Designing a nanobody against mycobacterial D,D-heptose 1,7-bisphosphate phosphatase

This site on the phosphatase offers few large side chains to grip. Much of it is alanine-rich helix, bordered by loops and several arginines, so a binder has to work with shallow nonpolar surface, exposed backbone and positive charge. All structures and binding effects described here come from computation, and none should be taken as an experimental result.

Target sequence: MDLRNVRTVFLDRDGTINVKAAEGEYIRSPEELVLLPGAATAIAALNAAGLRTVLVTNQRWLSEPSSDSTYFVAIQDRLSQLLAAQGAHLDAAYHCPHAANSCDCRKPLGGMLIRAAVEHGFDVAESVMIGDSDADVQAGRAAGAMTVLLRAGGADNADFVVADLAAAVRLILA

Starting nanobody: DVQLQESGGGLVQAGGSLRLSCAASGSWSDFNRMGWWRQAPGKEREFVARISRSGDTRLADSVKGRFTISIDSAENTLALQMNRLKPEDTAVYYCFAYRDGLYWGQGTQVTVSS

Predicted structure:
């Protein structure tokens, strides 16, 4: 497998770009969004090298009757602001707002990656999915992307395992 | 620690050519990816061209067939040859380099008159 031919990088949000909420919880307001160290500069390097960056994130809390999508918009605006402060941007963003078992887009399904490939006219086989969970790896595999898992050590079913987003980008741009 | 300096900008008539150069404080062979972005007045920066250590190139659609990116190993220079220039190519051109970190030059002005 050769990451040097990658043209598109799919990115998980929580636990990949920003600090993840506690288990069973969600980031529900822009004040809760805190970037992981090195994430913005890693994305800036992808941008500078001409690779397409596409966010793909599960946001099941948006299926709750009490949820307010204006908070999600504010979270995404804050993410863009934090990235831009370090010269980075995302070229596209996709999210799954659905309840469990009600769609084809929620990771570990590959629907968000496939939709991005169709809408932007690229070959998913020339892409990599980077995330911090098994669902991210499975979504990448289901769509036919290469996979990078962000984990401290250990073996996995991902094509590559590295410590953080900065390490993943060093591997991709090697 | 890495310093990049662009040169070769200036004023040129539409249809003309310019060659931009970027000098690095170290060897270009030590970098993994290098290339050019540009920023027109009132617009965001946009990708122009990138070359990898292996010599693989990629150009923006708006410049394909007109611009060529290369590295001159003997002169240790990253170059952007710009042919058939159009007024819409008017911008500040920035070189960049990536080696474990991302580095930018200060920019050089290119102005294409009609």
């Amino acid at each position: 497998m050769d990451l040097r031919n990658v043209r598109t990088v799919f990115l998980d949000r929580d636990g990949t770009i920003n600090v993840k909420a506690a288990e069973g919880e969600y980031i529900r307001s822009p004040e809760e969004l805190v970037l992981l160290p090195g994430a913005a500069t890693a994305i800036a390097a992808l941008n500078a090298a001409g690779l397409r960056t596409v966010l793909v994130t599960n946001q099941r809390w948006l299926s709750e009757p009490s949820s307010d999508s204006t908070y999600f918009v504010a979270i995404q605006d804050r993410l863009s602001q934090l990235l831009a402060a370090q010269g980075a941007h995302l070229d596209a963003a996709y999210h799954c707002p659905h309840a469990a078992n009600s769609c084809d887009c929620r990771k570990p399904l590959g629907g968000m990656l496939i939709r991005a490939a169709v809408e932007h006219g690229f070959d998913v086989a020339e892409s990599v999915m980077i995330g911090d969970s098994d669902a991210d790896v499975q979504a990448g595999r289901a769509a036919g992307a290469m996979t990078v898992l962000l984990r401290a050590g250990g073996a996995d079913n991902a094509d590559f395992v590295v410590a953080d987003l900065a390490a993943a980008v060093r591997l991709i741009l090697a | 620690d890495v310093q990049l300096q662009e040169s070769g900008g200036g004023l040129v008539q539409a249809g003309g050519s310019l060659r931009l150069s970027c000098a690095a404080s170290g060897s270009w062979s030590d970098f993994n990816r290098m290339g050019w972005w540009r920023q027109a007045p009132g617009k965001e920066r946009e990708f122009v061209a990138r070359i990898s250590r292996s010599g693989d190139t990629r150009l923006a659609d708006s410049v394909k067939g007109r611009f060529t990116i290369s590295i001159d190993s003997a002169e240790n220079t990253l170059a952007l040859q710009m042919n058939r220039l159009k007024p819409e190519d008017t911008a500040v051109y920035y070189c960049f380099a990536y080696r474990d970190g991302l580095y930018w030059g200060q920019g050089t002005q290119v102005t294409v008159s009609s």

Numbering runs sequentially along each chain, with no antibody scheme. Replacements are always in the binder, and each step is compared with the current lead, initially the starting nanobody.

1. R58L with D100E improves predicted binding and becomes the current lead. In CDR2, R58 hydrogen-bonds to the backbone of target G50 but sits near the like charge of target R7; leucine packs against both. In CDR3, E100 only grazes target R170, which D100 packed against. Relief of repulsion may help, though the two effects are not separated.

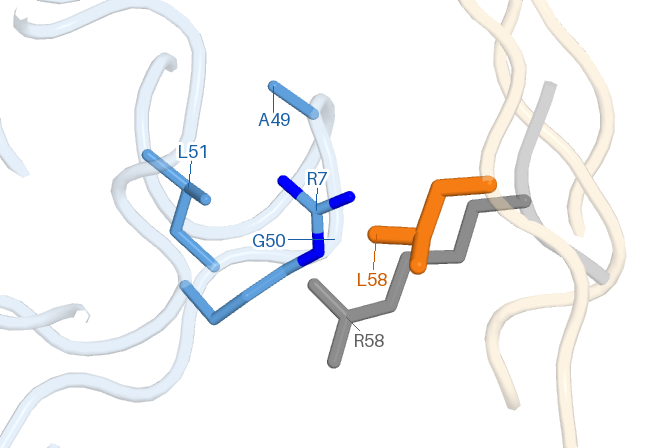
R58L near target R7, A49, G50 and L51, with the old side chain gray, the new one orange and target residues blue. Only one of the repeated predictions is pictured each time, with dashes for its possible hydrogen bonds; only those that persist from model to model count as bonds in the text.

2. N32Y with L58R ranks far worse and is dropped. In CDR1, tyrosine rests on target A174, which asparagine hardly reached. Arginine brings back the like charge beside target R7 and loses leucine's contact with target G50. These modest changes do not readily explain so large a fall.

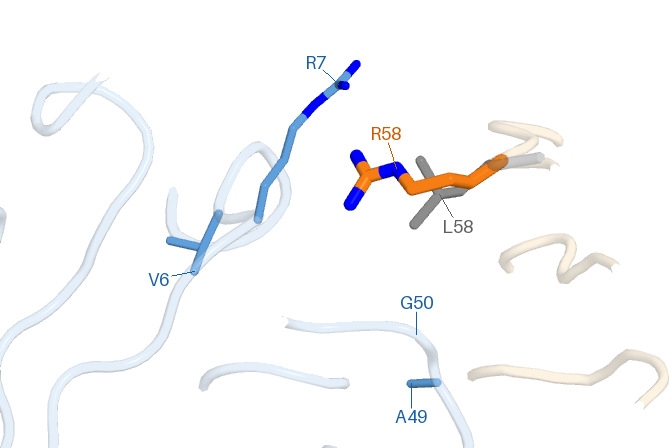
L58R beside target V6, R7, A49 and G50.

3. D56N with Y98L is predicted to destabilize the complex greatly, and the lead stands. The model cannot place this variant reliably. D56 in CDR2 had no lasting contact, whereas Y98 in CDR3 lay against target A45 and L173, so losing the aromatic ring is the likelier cause.

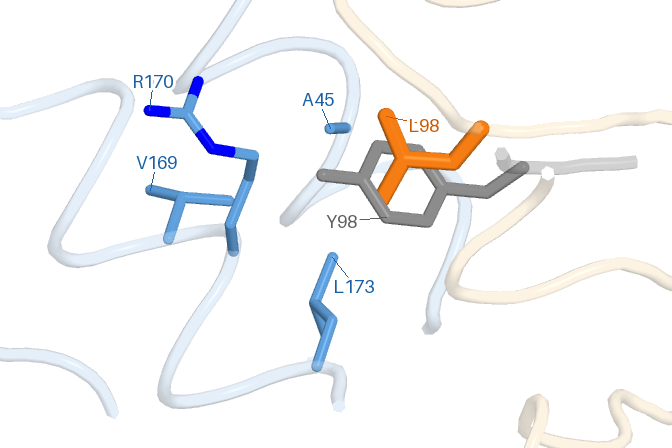
Y98L with target A45, V169, R170 and L173.

4. D56S with L58T sharply reduces predicted binding and is discarded. No dependable binding geometry emerges. Small, polar threonine may not reproduce leucine's packing on target R7 and G50, but an indirect effect of losing D56 is also possible.

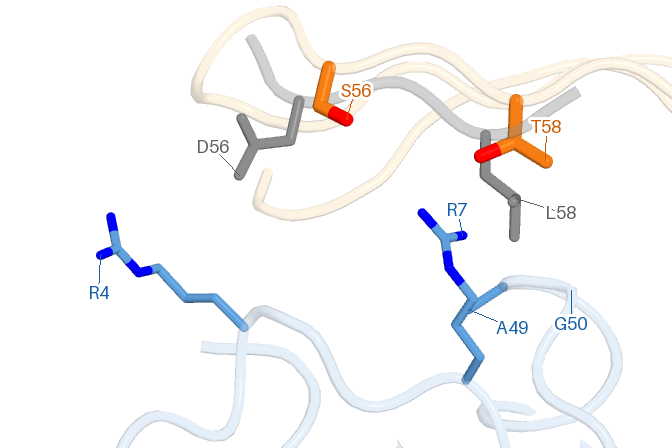
L58T and D56S near target R4, R7, A49 and G50.

5. R33F with F96D ranks far worse, leaving the lead in place and the variant's position uncertain. In CDR1, R33 had bonded to the backbone of target I172 and packed on L173. In CDR3, F96 had covered target A48 and A49, where burying a charged aspartate would probably be costly.

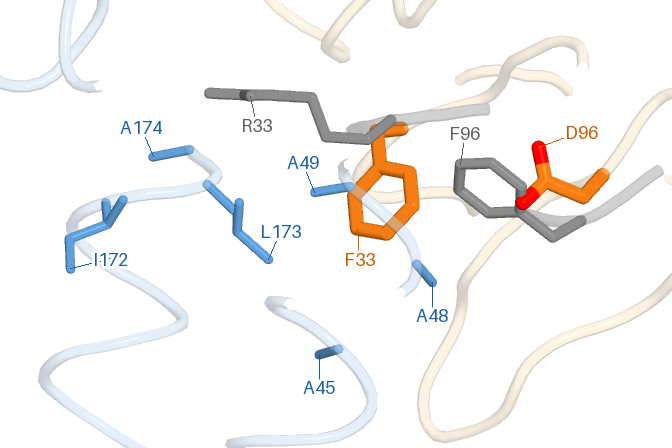
R33F and F96D with target A45, A48, A49, I172, L173 and A174.

6. N32S with R50Y is predicted to destabilize the complex severely and is not kept. The model finds no convincing arrangement. N32 made only glancing contact, while R50 in CDR2, despite nearby target R7, packed on target A49 and bonded to its backbone. That interaction seems the greater loss.

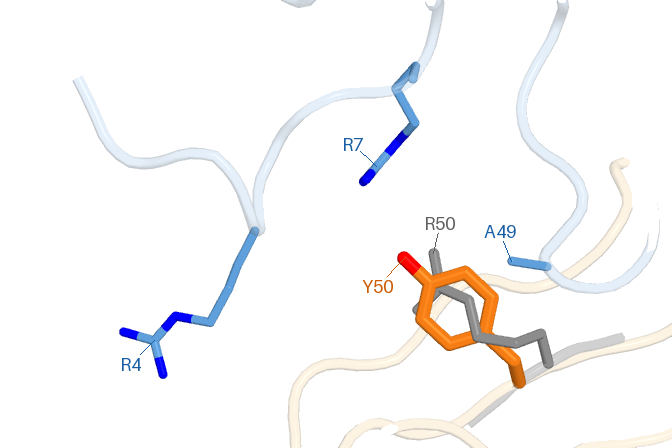
R50Y beside target R4, R7 and A49.

7. N32L with R33H ranks better and takes over as the current lead. Leucine settles against target A174. Histidine keeps the packing on target L173 and shifts the backbone hydrogen bond from target I172 to L173. Framework F47 gains target A49, while binder W37 and F96 each lose a contact. A snugger CDR1 fit may account for the gain.

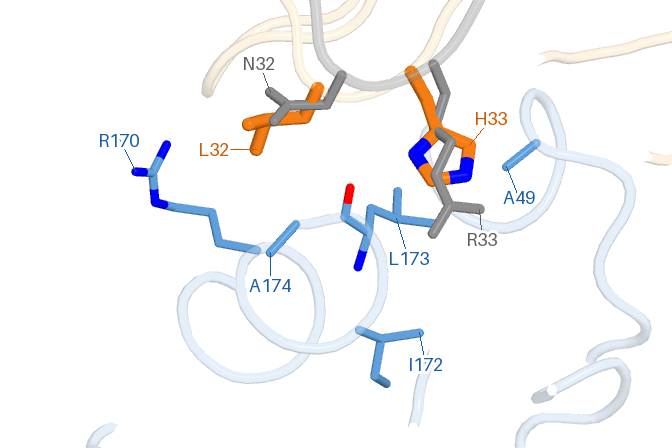
R33H and N32L near target A49, R170, I172, L173 and A174.

8. With W28I and Y98W, predicted binding is greatly reduced, so the lead is retained. Neither residue at CDR1 position 28 touches the target steadily. W98 adds target V169 and R170 to tyrosine's contacts, but binder L32 leaves target A174. The larger ring may displace the binder, or W28 may support the loop's shape.

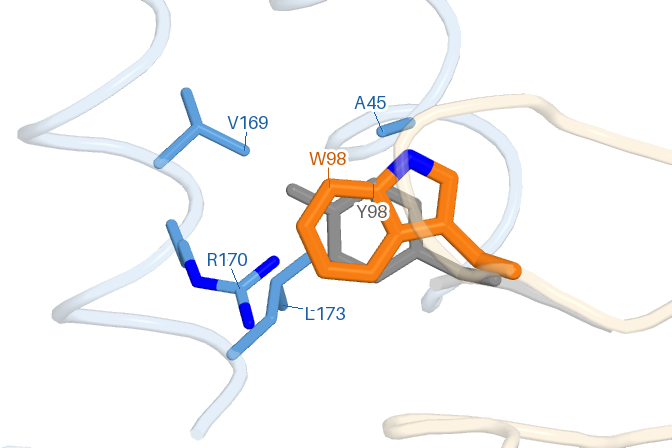
Y98W with target A45, V169, R170 and L173.

9. L32Y with H33V is predicted to stabilize the complex, giving a new lead. Position 32 moves from target A174 to R170, whose long side chain suits an aromatic neighbor. Valine packs on target L173 without histidine's hydrogen bond, and in CDR2, S52 and S54 now bond to the backbone of target A174. These gains apparently outweigh contacts lost by binder L58, Y98 and E100. Tyrosine 32 also appeared in step 2, so its surroundings seem to matter.

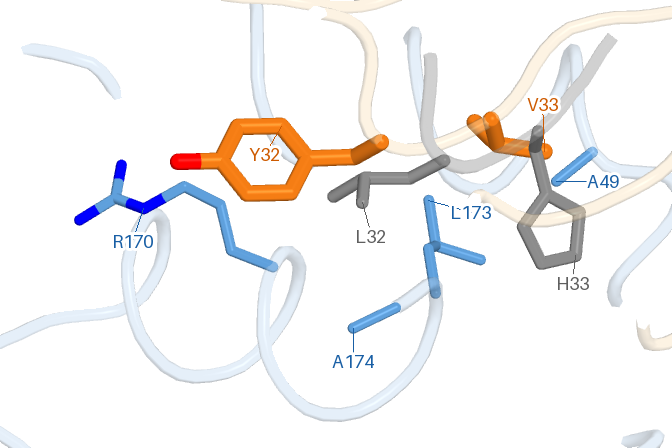
L32Y and H33V beside target A49, R170, L173 and A174.

10. D56F, L58R and Y98F leave predicted binding essentially unchanged and are not adopted. F56 packs on target R4, as D56 now does. R58 bonds to that residue's backbone but is close to target R7's charge, and binder S54 loses its bond. F98 keeps the contact with target A45, suggesting that the hydroxyl is dispensable.

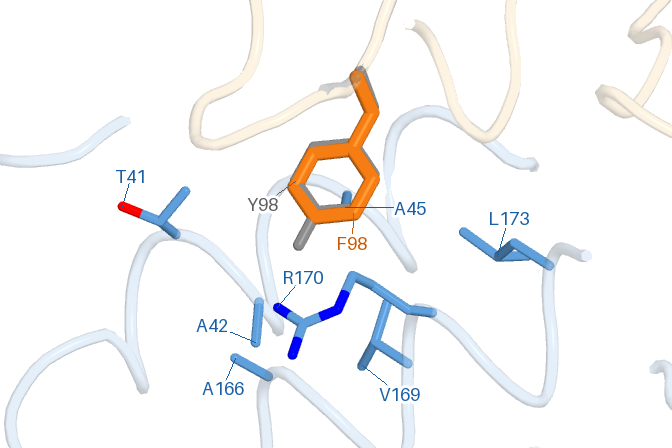
Y98F among target T41, A42, A45, A166, V169, R170 and L173.

11. L58R with R99D ranks about level with the lead, which stays. R58 keeps the packing on target R7 and adds backbone bonds to target R4 and V6, perhaps offset by having both R58 and framework K64 near R7's charge. Position 99 in CDR3 makes no lasting contact either way.

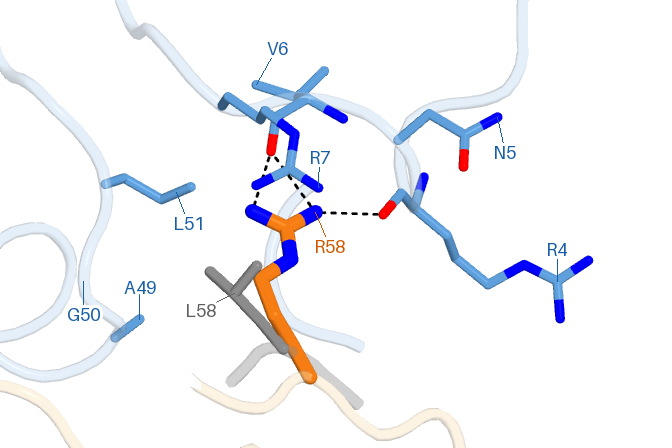
L58R with target R4, N5, V6, R7, A49, G50 and L51.

12. Predicted binding hardly moves with V33A and L58V, and neither is carried forward. Alanine still reaches target L173, while valine falls out of contact with target R7. Binder S54 loses its bond, and Y98 gains target V169 and R170. Smaller side chains appear tolerable in this combination.

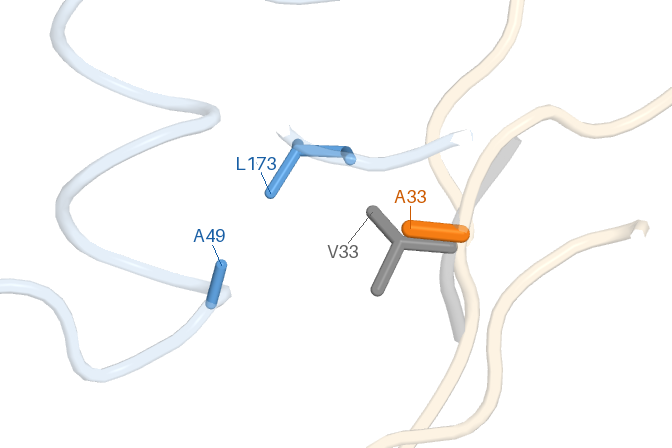
V33A beside target A49 and L173.

13. Y32F with R50A is predicted to destabilize the complex markedly and is set aside. Phenylalanine preserves the packing on target R170. Alanine still touches target A49 but has no side-chain donor for its backbone. That missing bond is the likelier cause, and neither reduced repulsion nor extra packing elsewhere compensates.

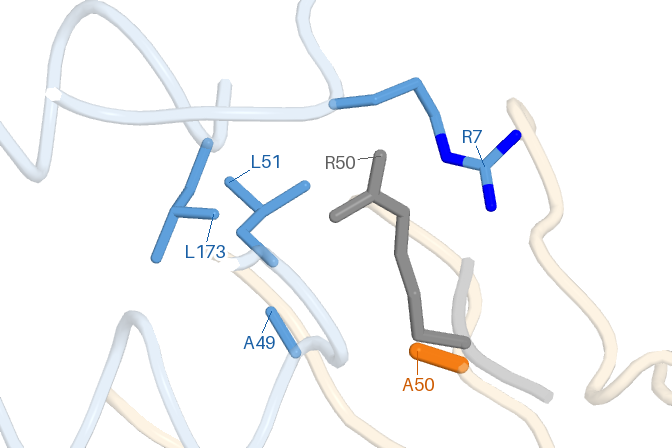
R50A near target R7, A49, L51 and L173.

14. S52G, D56F and L58R together improve predicted binding and form the new lead. Glycine gives up serine's bond to target A174, but binder R53 and S54 now make backbone-to-backbone bonds with it. F56 packs on target R4, and R58 bonds to the backbone of target R4, N5 and V6. Since D56F and L58R brought no gain in step 10, glycine may be what lets CDR2 approach, though it is never tested alone.

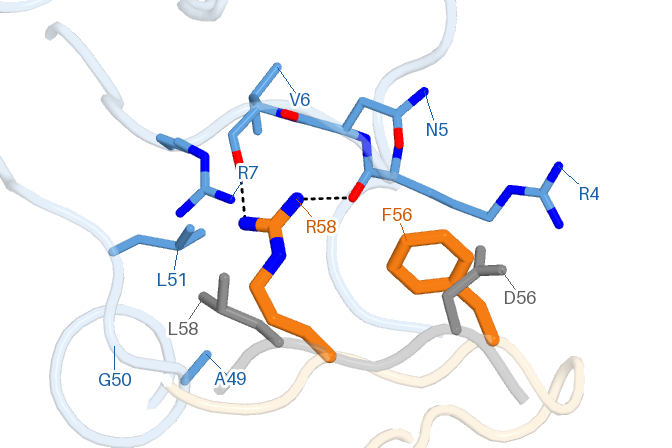
L58R and D56F with target R4, N5, V6, R7, A49, G50 and L51.

15. R53K with F56R ranks worse and is left behind. K53 only brushes target A174, losing the backbone pairing. R56 stays on target R4 and adds a bond to the backbone of target I172, but binder R58 loses its bond to target N5 and its packing on R7. The loop seems to sit less well.

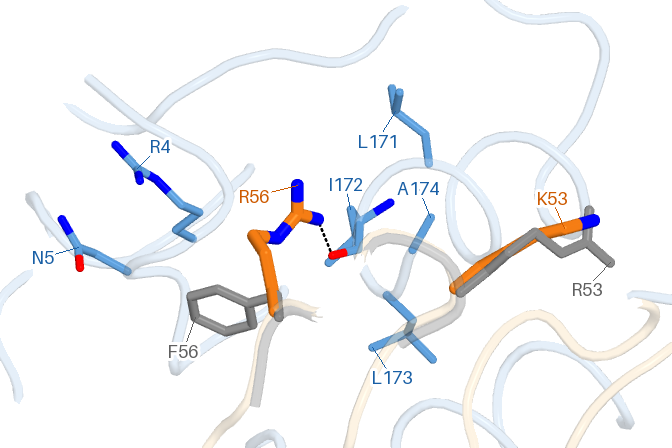
F56R and R53K near target R4, N5, L171, I172, L173 and A174.

16. G52S, R53S and F56L reduce predicted binding, so the lead holds. S52 packs on target A174 and L56 on target R4, but S53 disengages, binder S54 loses both bonds to A174, and binder R58 loses target N5. This fits the idea that CDR2 backbone pairing matters.

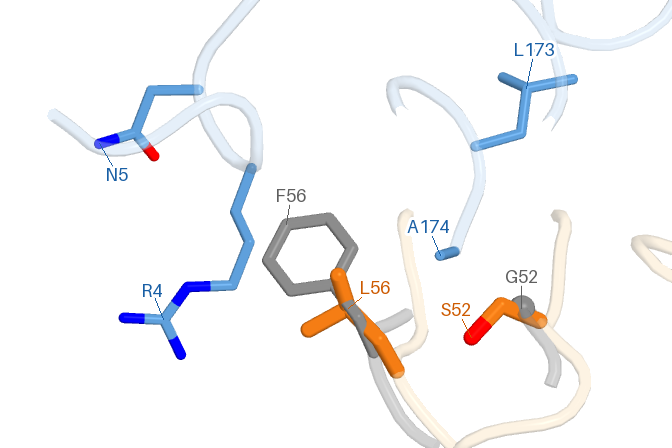
F56L and G52S beside target R4, N5, L173 and A174.

17. R50K with F96Y ranks far worse and is not taken up. Lysine keeps the charge but scarcely touches target A49 and loses the bond to it. Y96 adds a bond to the backbone of target A48, while binder R58 trades its bonds to target R4 and N5 for A49 and G50. Charge alone seems a poor substitute for arginine's guanidinium group.

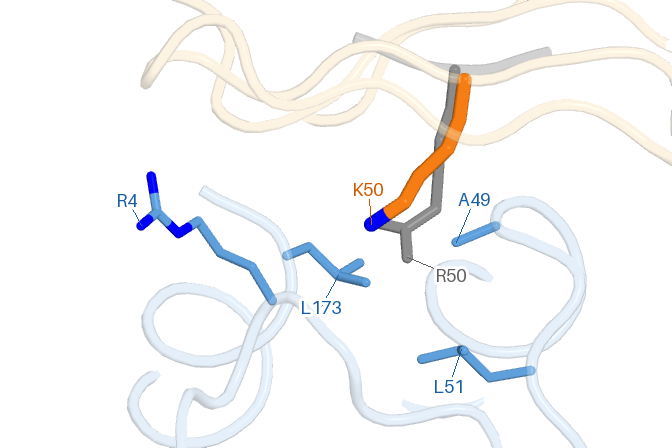
R50K with target R4, A49, L51 and L173.

18. Y32E, F56L and R58V are predicted to destabilize the complex, and the lead is unchanged. E32 packs on target R170 with no salt bridge evident, and L56 remains on target R4. V58 forfeits all three backbone bonds, while binder R53 and S54 lose their backbone pairing with target A174. Together these losses plausibly explain the decline.

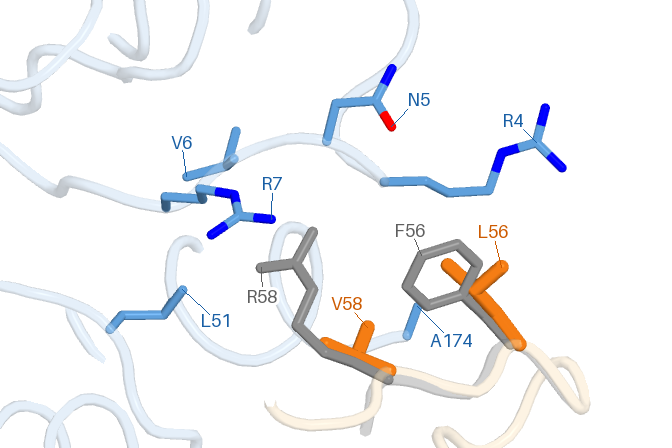
R58V and F56L near target R4, N5, V6, R7, L51 and A174.

The best design is the one from step 14. It ranks far better than the start, has a confidently predicted interface, and carries N32Y, R33V, S52G, D56F and D100E, with arginine restored at 58.

Final nanobody: DVQLQESGGGLVQAGGSLRLSCAASGSWSDFYVMGWWRQAPGKEREFVARIGRSGFTRLADSVKGRFTISIDSAENTLALQMNRLKPEDTAVYYCFAYREGLYWGQGTQVTVSS

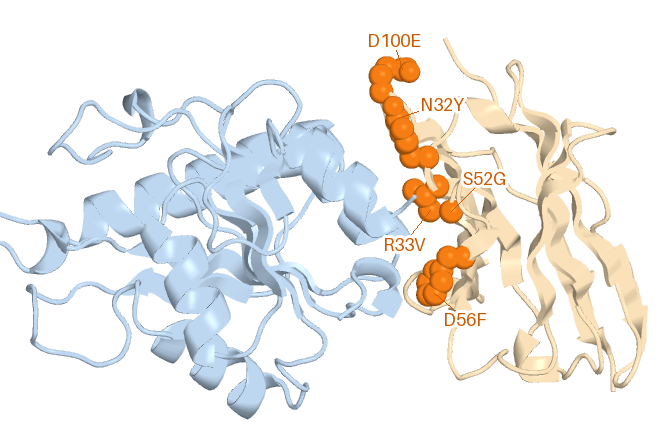
The final complex, with the target pale blue, the binder pale orange and side chains that differ from the start as orange spheres.

The predictions favor a binder that covers the target's alanines and hydrogen-bonds to its exposed backbone. Every step combines replacements, so preferences at single positions are inferences. Binder W37, F47, F96, L102 and W104 supply large, mostly nonpolar side chains over target A44, A48, A49 and G50. Tyrosine or phenylalanine at 98 suits target A45, tyrosine at 32 suits target R170, and a small nonpolar residue at 33 suits target L173.

In CDR2, the predictions favor arginine at 50, bonded to the backbone of target A49. They also favor G52, R53 and S54 as a set, pairing with target A174, alongside F56 on target R4 and R58 along the target backbone from R4 to V6. In that setting, R58's closeness to target R7 is tolerated. The changes to avoid are those seen in the poorer variants: replacing R50, putting aspartate at 96, using leucine or tryptophan at 98, or disturbing the CDR2 backbone bonds.